Editing a minibinder against transcription elongation factor GreA

The starting design is a 65-residue minibinder with three helices, modelled with its first and third helices against GreA, a transcription elongation factor, here from Clostridiaceae.

Target sequence: MKKVMLTEAGKKKLEGELDYLKTVKRAEIKEALKHARSQGDLSENADYDAAKDDQSINETRIMEIEEQLKNAVLIEDSDEADVFGINKTALVKFYDFDETEEVTLVSSVEADAKNMKISIESPLGEVLYKSKIGEKKTVSSPDGDYEVEIIKLLD

Starting binder: GPSLLALIFRLVRRMREEDVDPEEIPPAARRLMEEYGLEDYTVVEVVKIIYSIFFPPGTLPKDLR

Co-folded model of the target and the binder:
């Protein structure tokens, strides 16, 4: 599994979800299975089948989060000169509309589309992370590809 | 015409320039979507597209319906 970049806040968010799934959600599914069994013949029991599906989904998500946390690499504010990094702001050219925007790279928890605070784990953020001025890059997103370039590092 | 992505980024820039408060985002987005020819989309759909660009894959706002 490839490493997963997390800030401390992002890691805490995943740990919270994991705890919820392993405690609250498992208990809810256990009660749903118990209730469905009390309804008689399990071979034709839609409530039992639905609860088993929920269990499978829940356990799969648990395994996914555990793998992400196992492979997590904590990142902090970058002290590297001349490269774009977390908690830094850059002037970025968007070739699709030939204009520039100020973009701040942040952890996923701090992301804010209105204020152009871009998660390092987003398609745009992954491309911009550790980019230098003049590097033209392609961002691949579900709604299409677009090209960007850092024009100026603002801090 | 301009790509959907270009229109989305213009909408986000306008909301920032207008200093739109969180509770005013839906009516501001609807107005701006009409201005940019996005009236065939809902505010919810546009917000989901914005999230697909700025946030980790699969992220959606918790209060979106």
């Amino acid at each position: 599994m490839k490493k997963v970049m997390l800030t401390e806040a992002g890691k805490k968010k995943l740990e919270g979800e994991l705890d919820y799934l392993k405690t609250v959600k498992r208990a809810e599914i256990k009660e749903a299975l118990k209730h469905a069994r009390s309804q008689g013949d399990l071979s034709e029991n839609a409530d039992y089948d639905a609860a088993k599906d929920d269990q499978s989904i829940n356990e799969t998500r648990i395994m996914e989060i555990e793998e992400q946390l196992k492979n997590a690499v904590l990142i902090e504010d970058s002290d590297e000169a001349d490269v774009f990094g977390i908690n830094k702001t850059a002037l970025v050219k968007f070739y699709d509309f030939d204009e520039t925007e100020e973009v701040t790279l942040v952890s996923s928890v701090e992301a804010d589309a209105k204020n152009m605070k871009i998660s390092i784990e987003s398609p745009l953020g992954e491309v911009l992370y550790k980019s230098k001025i003049g590097e033209k890059k392609t961002v691949s997103s579900p709604d299409g590809d677009y090209e960007v370039e850092i024009i100026k590092l603002l801090d | 015409g301009p790509s959907l992505l270009a229109l989305i980024f213009r909408l986000v820039r306008r909301m920032r320039e207008e200093d739109v408060d969180p509770e005013e985002i839906p009516p501001a987005a609807r107005r701006l979507m009409e201005e940019y020819g996005l009236e065939d989309y809902t505010v919810v759909e546009v917000v989901k597209i914005i999230y697909s660009i700025f946030f980790p894959p699969g992220t959606l706002p918790k209060d979106l319906r």

Every structure and every verdict on binding here is computed, and none is measured.

On binder helix 1, L5 rests against target Y146, A6 against target F97, and F9 against a hydrophobic patch made of target F94, F97 and M116. Binder R13 forms salt bridges with target E99 and E101, while target K114 lies against binder V12 and hydrogen bonds to the backbone of binder V20.

On helix 3, binder I49 and S52 meet the target loop at P142 and D143. Binder F54 sits among target A113, M116 and I118, with a backbone-to-backbone hydrogen bond to target S119. In the loop that follows, binder F55 covers target A111, and binder P56 lies against target S108 and E121. Each candidate is made from the best design so far, which I call the parent sequence, and is compared with it.

The first candidate combines A6F, R13D and I53N. Predicted affinity after these edits stands below that of the parent sequence, and they are dropped. The candidate cannot be placed reliably on the target, so any explanation rests on the old contacts. R13D puts a negative charge where arginine paired with target E99 and E101, and A6F may crowd target F97. I53N makes a residue polar that only grazed target S122, L124 and Y146. Any of these could contribute.

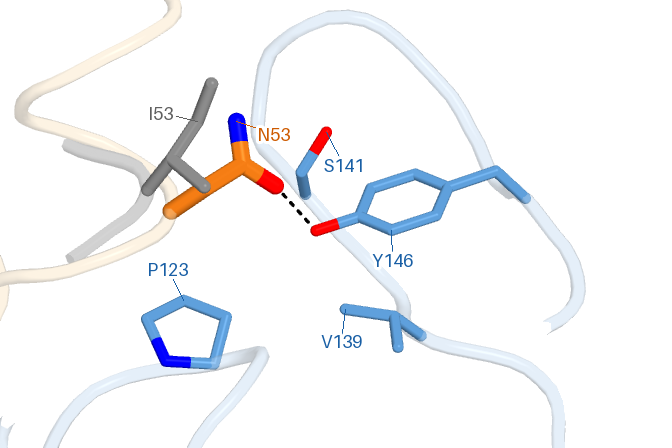
Binder edit I53N, with the old side chain in gray, the new one in orange, and target P123, V139, S141 and Y146 in blue. Throughout, dashed lines are the polar contacts of just the one model drawn; the discussion ignores those that don't recur across predictions.

Next come P27D, L60P and D63F. Relative to the parent sequence, they seem to leave modelled complex formation about the same. Position 27 is in binder helix 2 and the others are in the C-terminal loop. None holds a lasting contact with the target before or after, which fits the result. The parent sequence stays.

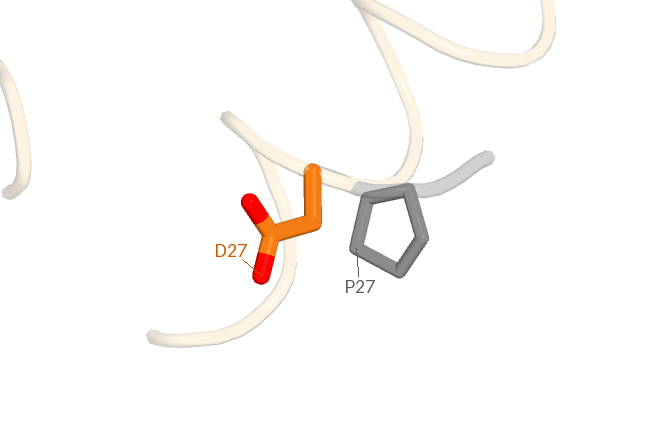
Binder edit P27D, with no target residue near enough to be drawn.

Applied together, I53L, F54Q and P56K are predicted to be highly detrimental to binding, and they are not kept. No dependable bound arrangement emerges. I53L is a conservative change at a marginal contact, but F54Q puts a polar amide where a ring met target A113, M116 and I118, and P56K replaces the rigid proline beside target S108 and E121 with a long, flexible chain. Those two look the likelier causes, though this candidate cannot separate them.

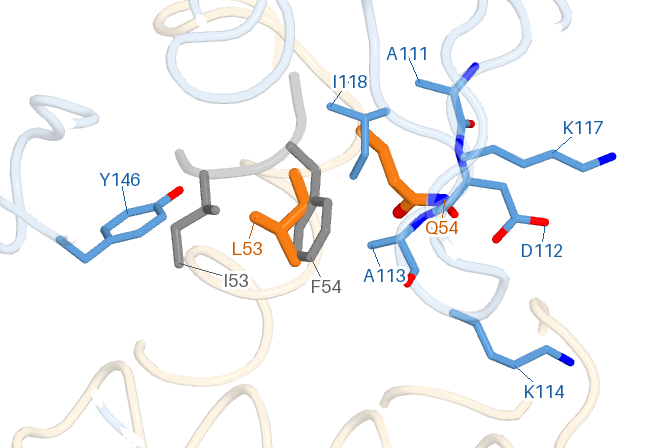
Binder edits F54Q and I53L, laid onto the parent's pose, with target residues including A113, K117, I118 and Y146.

With V12I and K48E in place, the target is expected to be engaged better than by the parent sequence. The contacts do not readily explain why. Binder V12 lay against target K114, whereas the slightly larger I12 only brushes target A113 and M116, and position 48 has no steady partner with either charge. Elsewhere, binder L4 picks up packing against target D143 as binder S52 loses its hydrogen bond to that residue. Both edits are carried forward.

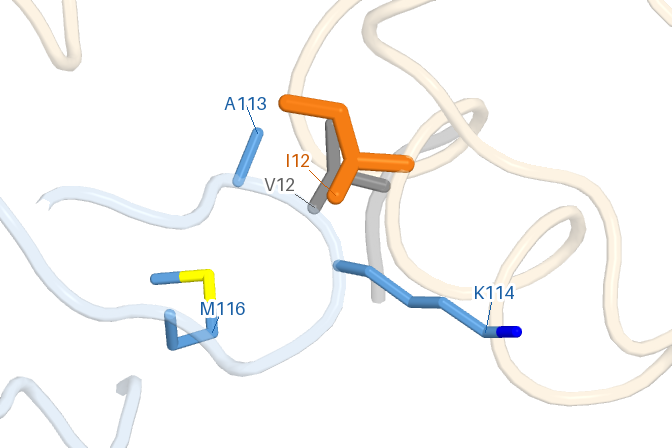
Binder edit V12I beside target A113, K114 and M116.

Per the model, the combination of E23Y, F54T and P56N probably impairs recognition of the target severely. The complex is too uncertain to read, and the parent sequence stays. Binder E23, in a loop, sat near the like charge of target D112, so replacing it might relieve some repulsion, but it also leaned on target A113 and hydrogen bonded to its backbone. Meanwhile, threonine offers much less nonpolar surface than F54, and asparagine lacks the ring that stiffens the loop at P56.

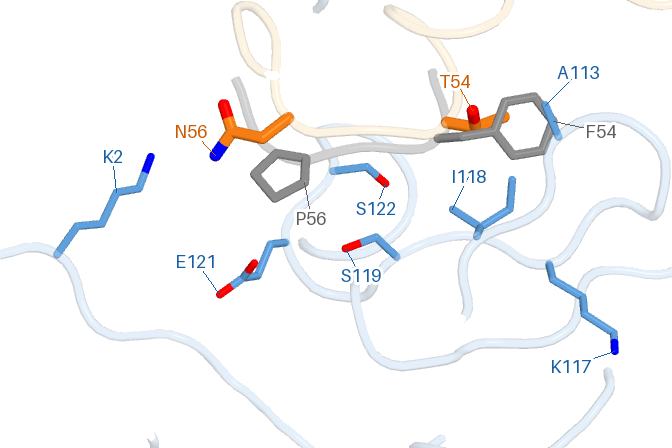
Binder edits F54T and P56N, with target residues including A113, I118, S119 and E121.

Computed affinity after R16L, F54V and P56G stands far below that of the parent sequence, so these edits are discarded. Again there is no trustworthy placement. Binder R16 had laid its long side chain along target K114 and M116, a reach that leucine may lack. Valine keeps position 54 hydrophobic but is much smaller than phenylalanine, and glycine removes the side chain that met target S108 and E121 while probably loosening the loop.

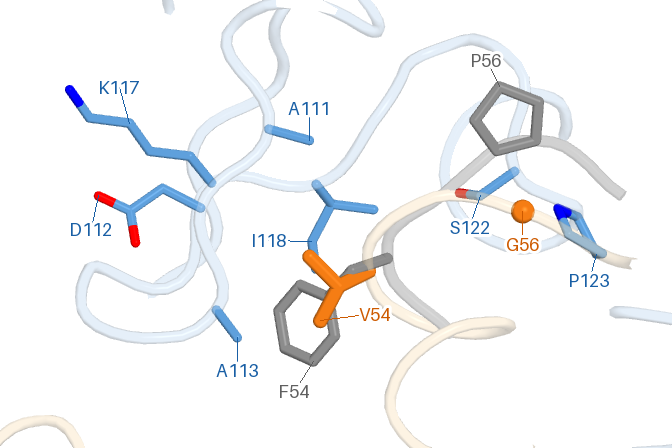
Binder edits F54V and P56G, with target residues including A111, A113, I118 and S122.

Another candidate carries M15L, P22M and I25E. Relative to the parent sequence, they seem to favor complex formation in the model. On helix 1, L15 now lightly touches target K114, where methionine had no steady contact. In the following loop, P22M gives up contact with target A113 and K114, and position 25 stays out of the interface. Binder I12 settles against target K114, while binder L4 leaves target D143. A better fit around that lysine is plausible, but no single edit can take the credit. All three join the parent sequence.

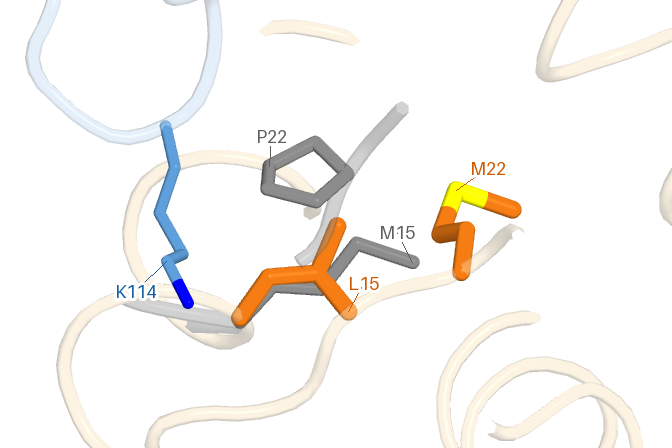
Binder edits P22M and M15L near target K114, with the old binder laid onto the new pose.

Applied to this binder, A6W and F9N are predicted to be very damaging to binding. The candidate finds no convincing position on the target and is set aside. Binder F9 had been lying against target F94, F97, E101 and M116, a mostly hydrophobic surface that a small, polar asparagine would cover poorly. Tryptophan may also be too bulky for the place where binder A6 meets target F97.

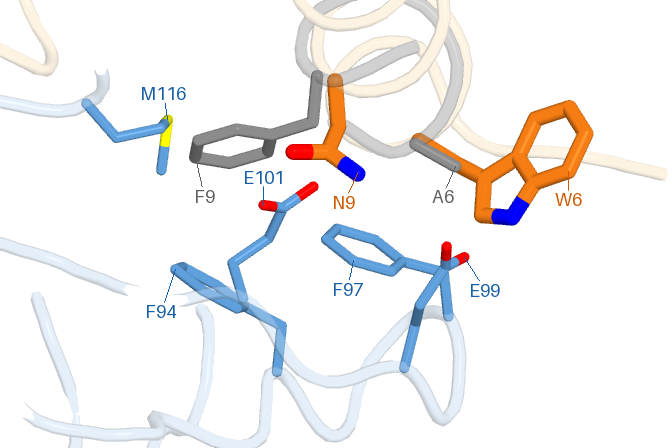
Binder edits F9N and A6W, with target F94, F97, E99, E101 and M116.

With L5I and F54Q in place, the target is predicted to be engaged far worse than by the parent sequence. Binder Q54 keeps the backbone bond to target S119, still meets target A113 and I118, and even adds a hydrogen bond to the A113 backbone, but it loses target M116 and K117. Binder I5 keeps target Y146 while trading F94 and F97 for D143. Both sites thus give up hydrophobic contact, and gains elsewhere, including a salt bridge from binder R16 to target E101, apparently do not compensate. Neither edit is kept.

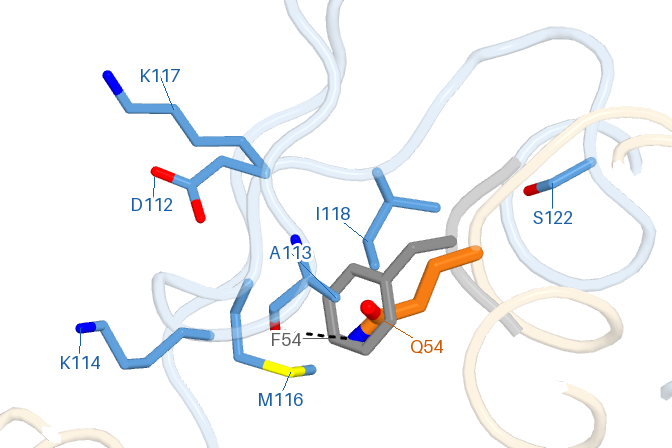
Binder edit F54Q, with target residues including A113, M116, K117 and I118.

Per the model, F54L on its own probably impairs recognition of the target greatly, and it is rejected. Leucine still touches target A113, M116 and I118 and keeps the backbone bond to S119, losing only K117. Helix 1 contacts also rearrange, with binder F9 leaving target E101 and binder R16 pairing with it. Because this edit comes alone, the loss can be assigned to position 54. My inference is that hydrophobicity is not enough there, and that the broad, flat ring fills the site in a way leucine cannot.

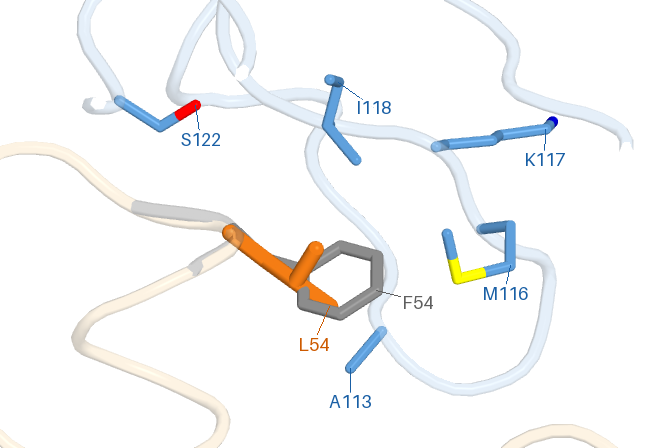
Binder edit F54L, with target A113, M116, K117, I118 and S122.

Predicted affinity after L5F stands about level with that of the parent sequence. The new ring stays on target Y146 but exchanges target F94 and F97 for the loop residues D143 and G144, and binder F9 loses its contact with target E101. This looks like an even trade at a position with room for a larger hydrophobic group. The parent sequence keeps L5.

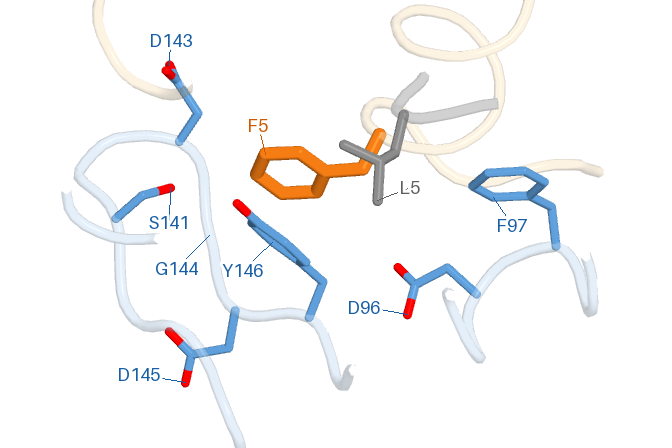
Binder edit L5F, with target residues including F97, D143, G144 and Y146.

Relative to the parent sequence, I12K, F55M and P56T seem to strongly disfavor modelled complex formation. The bound geometry is uncertain, and the edits are dropped. I12K brings a positive charge to a position that rested on target K114, F55M removes the ring over target A111, and P56T removes the proline beside target S108 and E121. Since binder F54 is untouched, that residue alone is evidently not enough to hold the predicted interface.

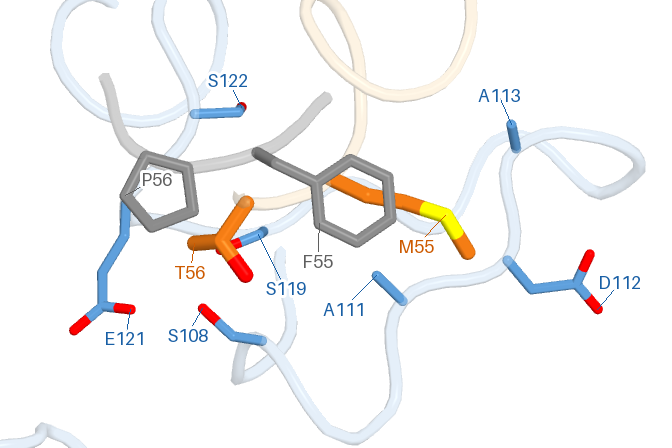
Binder edits F55M and P56T, with target residues including S108, A111, S119 and E121.

Applied alone, D63M is predicted to be beneficial for binding the target, and it enters the parent sequence. It replaces an acid with a neutral, hydrophobic side chain in the binder's C-terminal loop. Neither residue keeps up any contact with the target, so the interface offers no explanation for the gain.

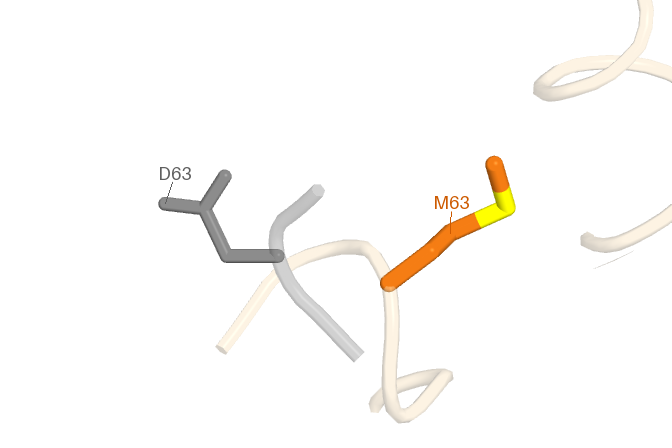
Binder edit D63M, with no target residue close enough to show.

With V20S and F54S in place, the target is expected to be engaged much worse than by the parent sequence. Binder V20 only skimmed target K114, so there is little contact to lose there. Serine at 54, however, loses the packing against target A113, M116 and I118 along with the backbone bond to S119, and the binder shifts on the target. Given the F54L result, position 54 is the likely cause. Neither edit goes forward.

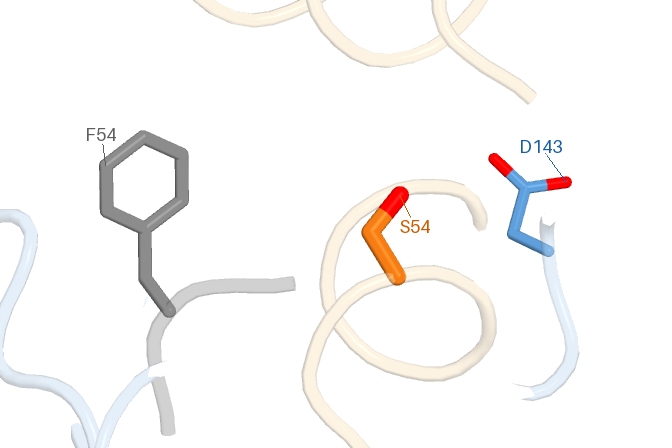
Binder edit F54S and target D143, with the old binder laid onto the new pose.

Per the model, the pair A29L and Y36E probably enhances recognition of the target, and both edits are kept. They lie in binder helix 2 and make no sustained target contact before or after. Elsewhere, binder L15 now packs against target K114, and a salt bridge between binder R10 and target E99 disappears. The edits may adjust how the helices sit together, but the contacts do not establish a cause.

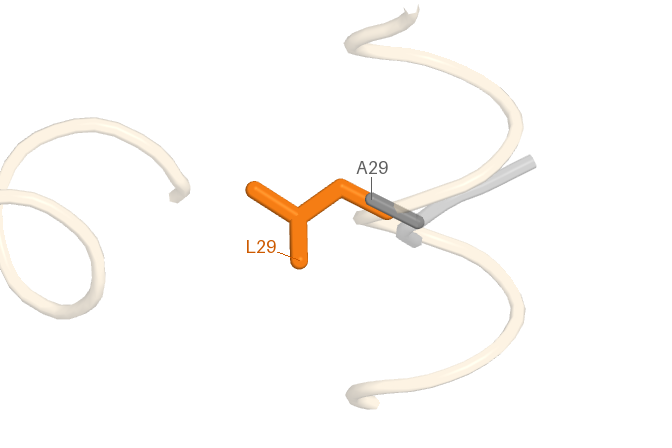
Binder edit A29L, with no target residue within drawing range.

Computed affinity after F9L and I50L stands below that of the parent sequence, which is retained. Binder L9 still reaches target F94, F97 and M116 but no longer E101, and binder I12 gains contact with target M116. Position 50 just grazes target A113 with either side chain. The smaller residue at 9 may cover the aromatic patch less well, although a contribution from I50L cannot be excluded.

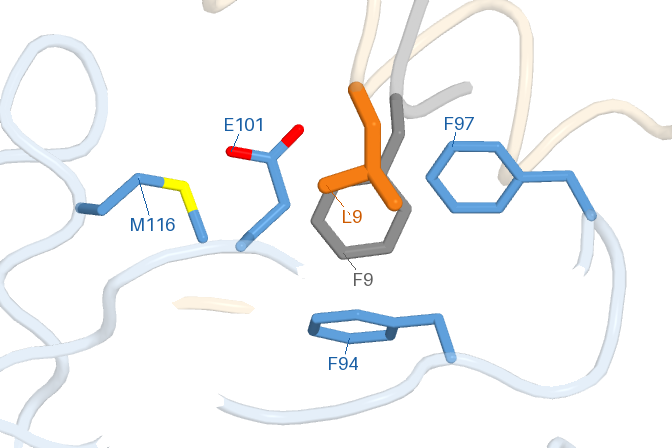
Binder edit F9L, with target F94, F97, E101 and M116.

The best design overall carries V12I, M15L, P22M, I25E, A29L, Y36E, K48E and D63M. It is predicted to bind far better than the starting design, and its interface is modelled with confidence.

Final binder: GPSLLALIFRLIRRLREEDVDMEEEPPALRRLMEEEGLEDYTVVEVVEIIYSIFFPPGTLPKMLR

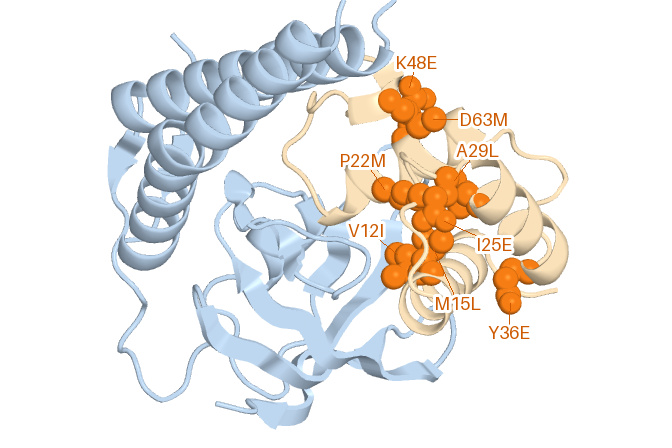
The whole final complex, with the target in pale blue, the binder in pale orange, and side chains that differ from the start as orange spheres.

What the predictions favor most clearly is phenylalanine at binder position 54, set against target A113, M116 and I118 with its backbone bonded to S119. Every candidate that replaces it fares far worse, even with leucine. Beside it, the best design keeps F55 over target A111 and P56 against target S108, S119 and E121, though those positions change only in company with others. On helix 1, the predictions favor an aromatic residue at 9 for target F94, F97 and M116, probably a small one at 6, and either leucine or phenylalanine at 5 against target Y146.

Around that hydrophobic core, the favored design pairs binder R13 with target E101 and surrounds target K114 with nonpolar I12 and L15, a hydrogen bond from R16 to the lysine's backbone, and a salt bridge from D19. The predictions argue against shrinking the aromatic anchors or making them polar and, less directly, against bulk at 6, a positive charge at 12, a negative charge at 13 and losing the proline at 56. With those features held fixed, the predicted gains come from edits at the rim of the interface and away from it.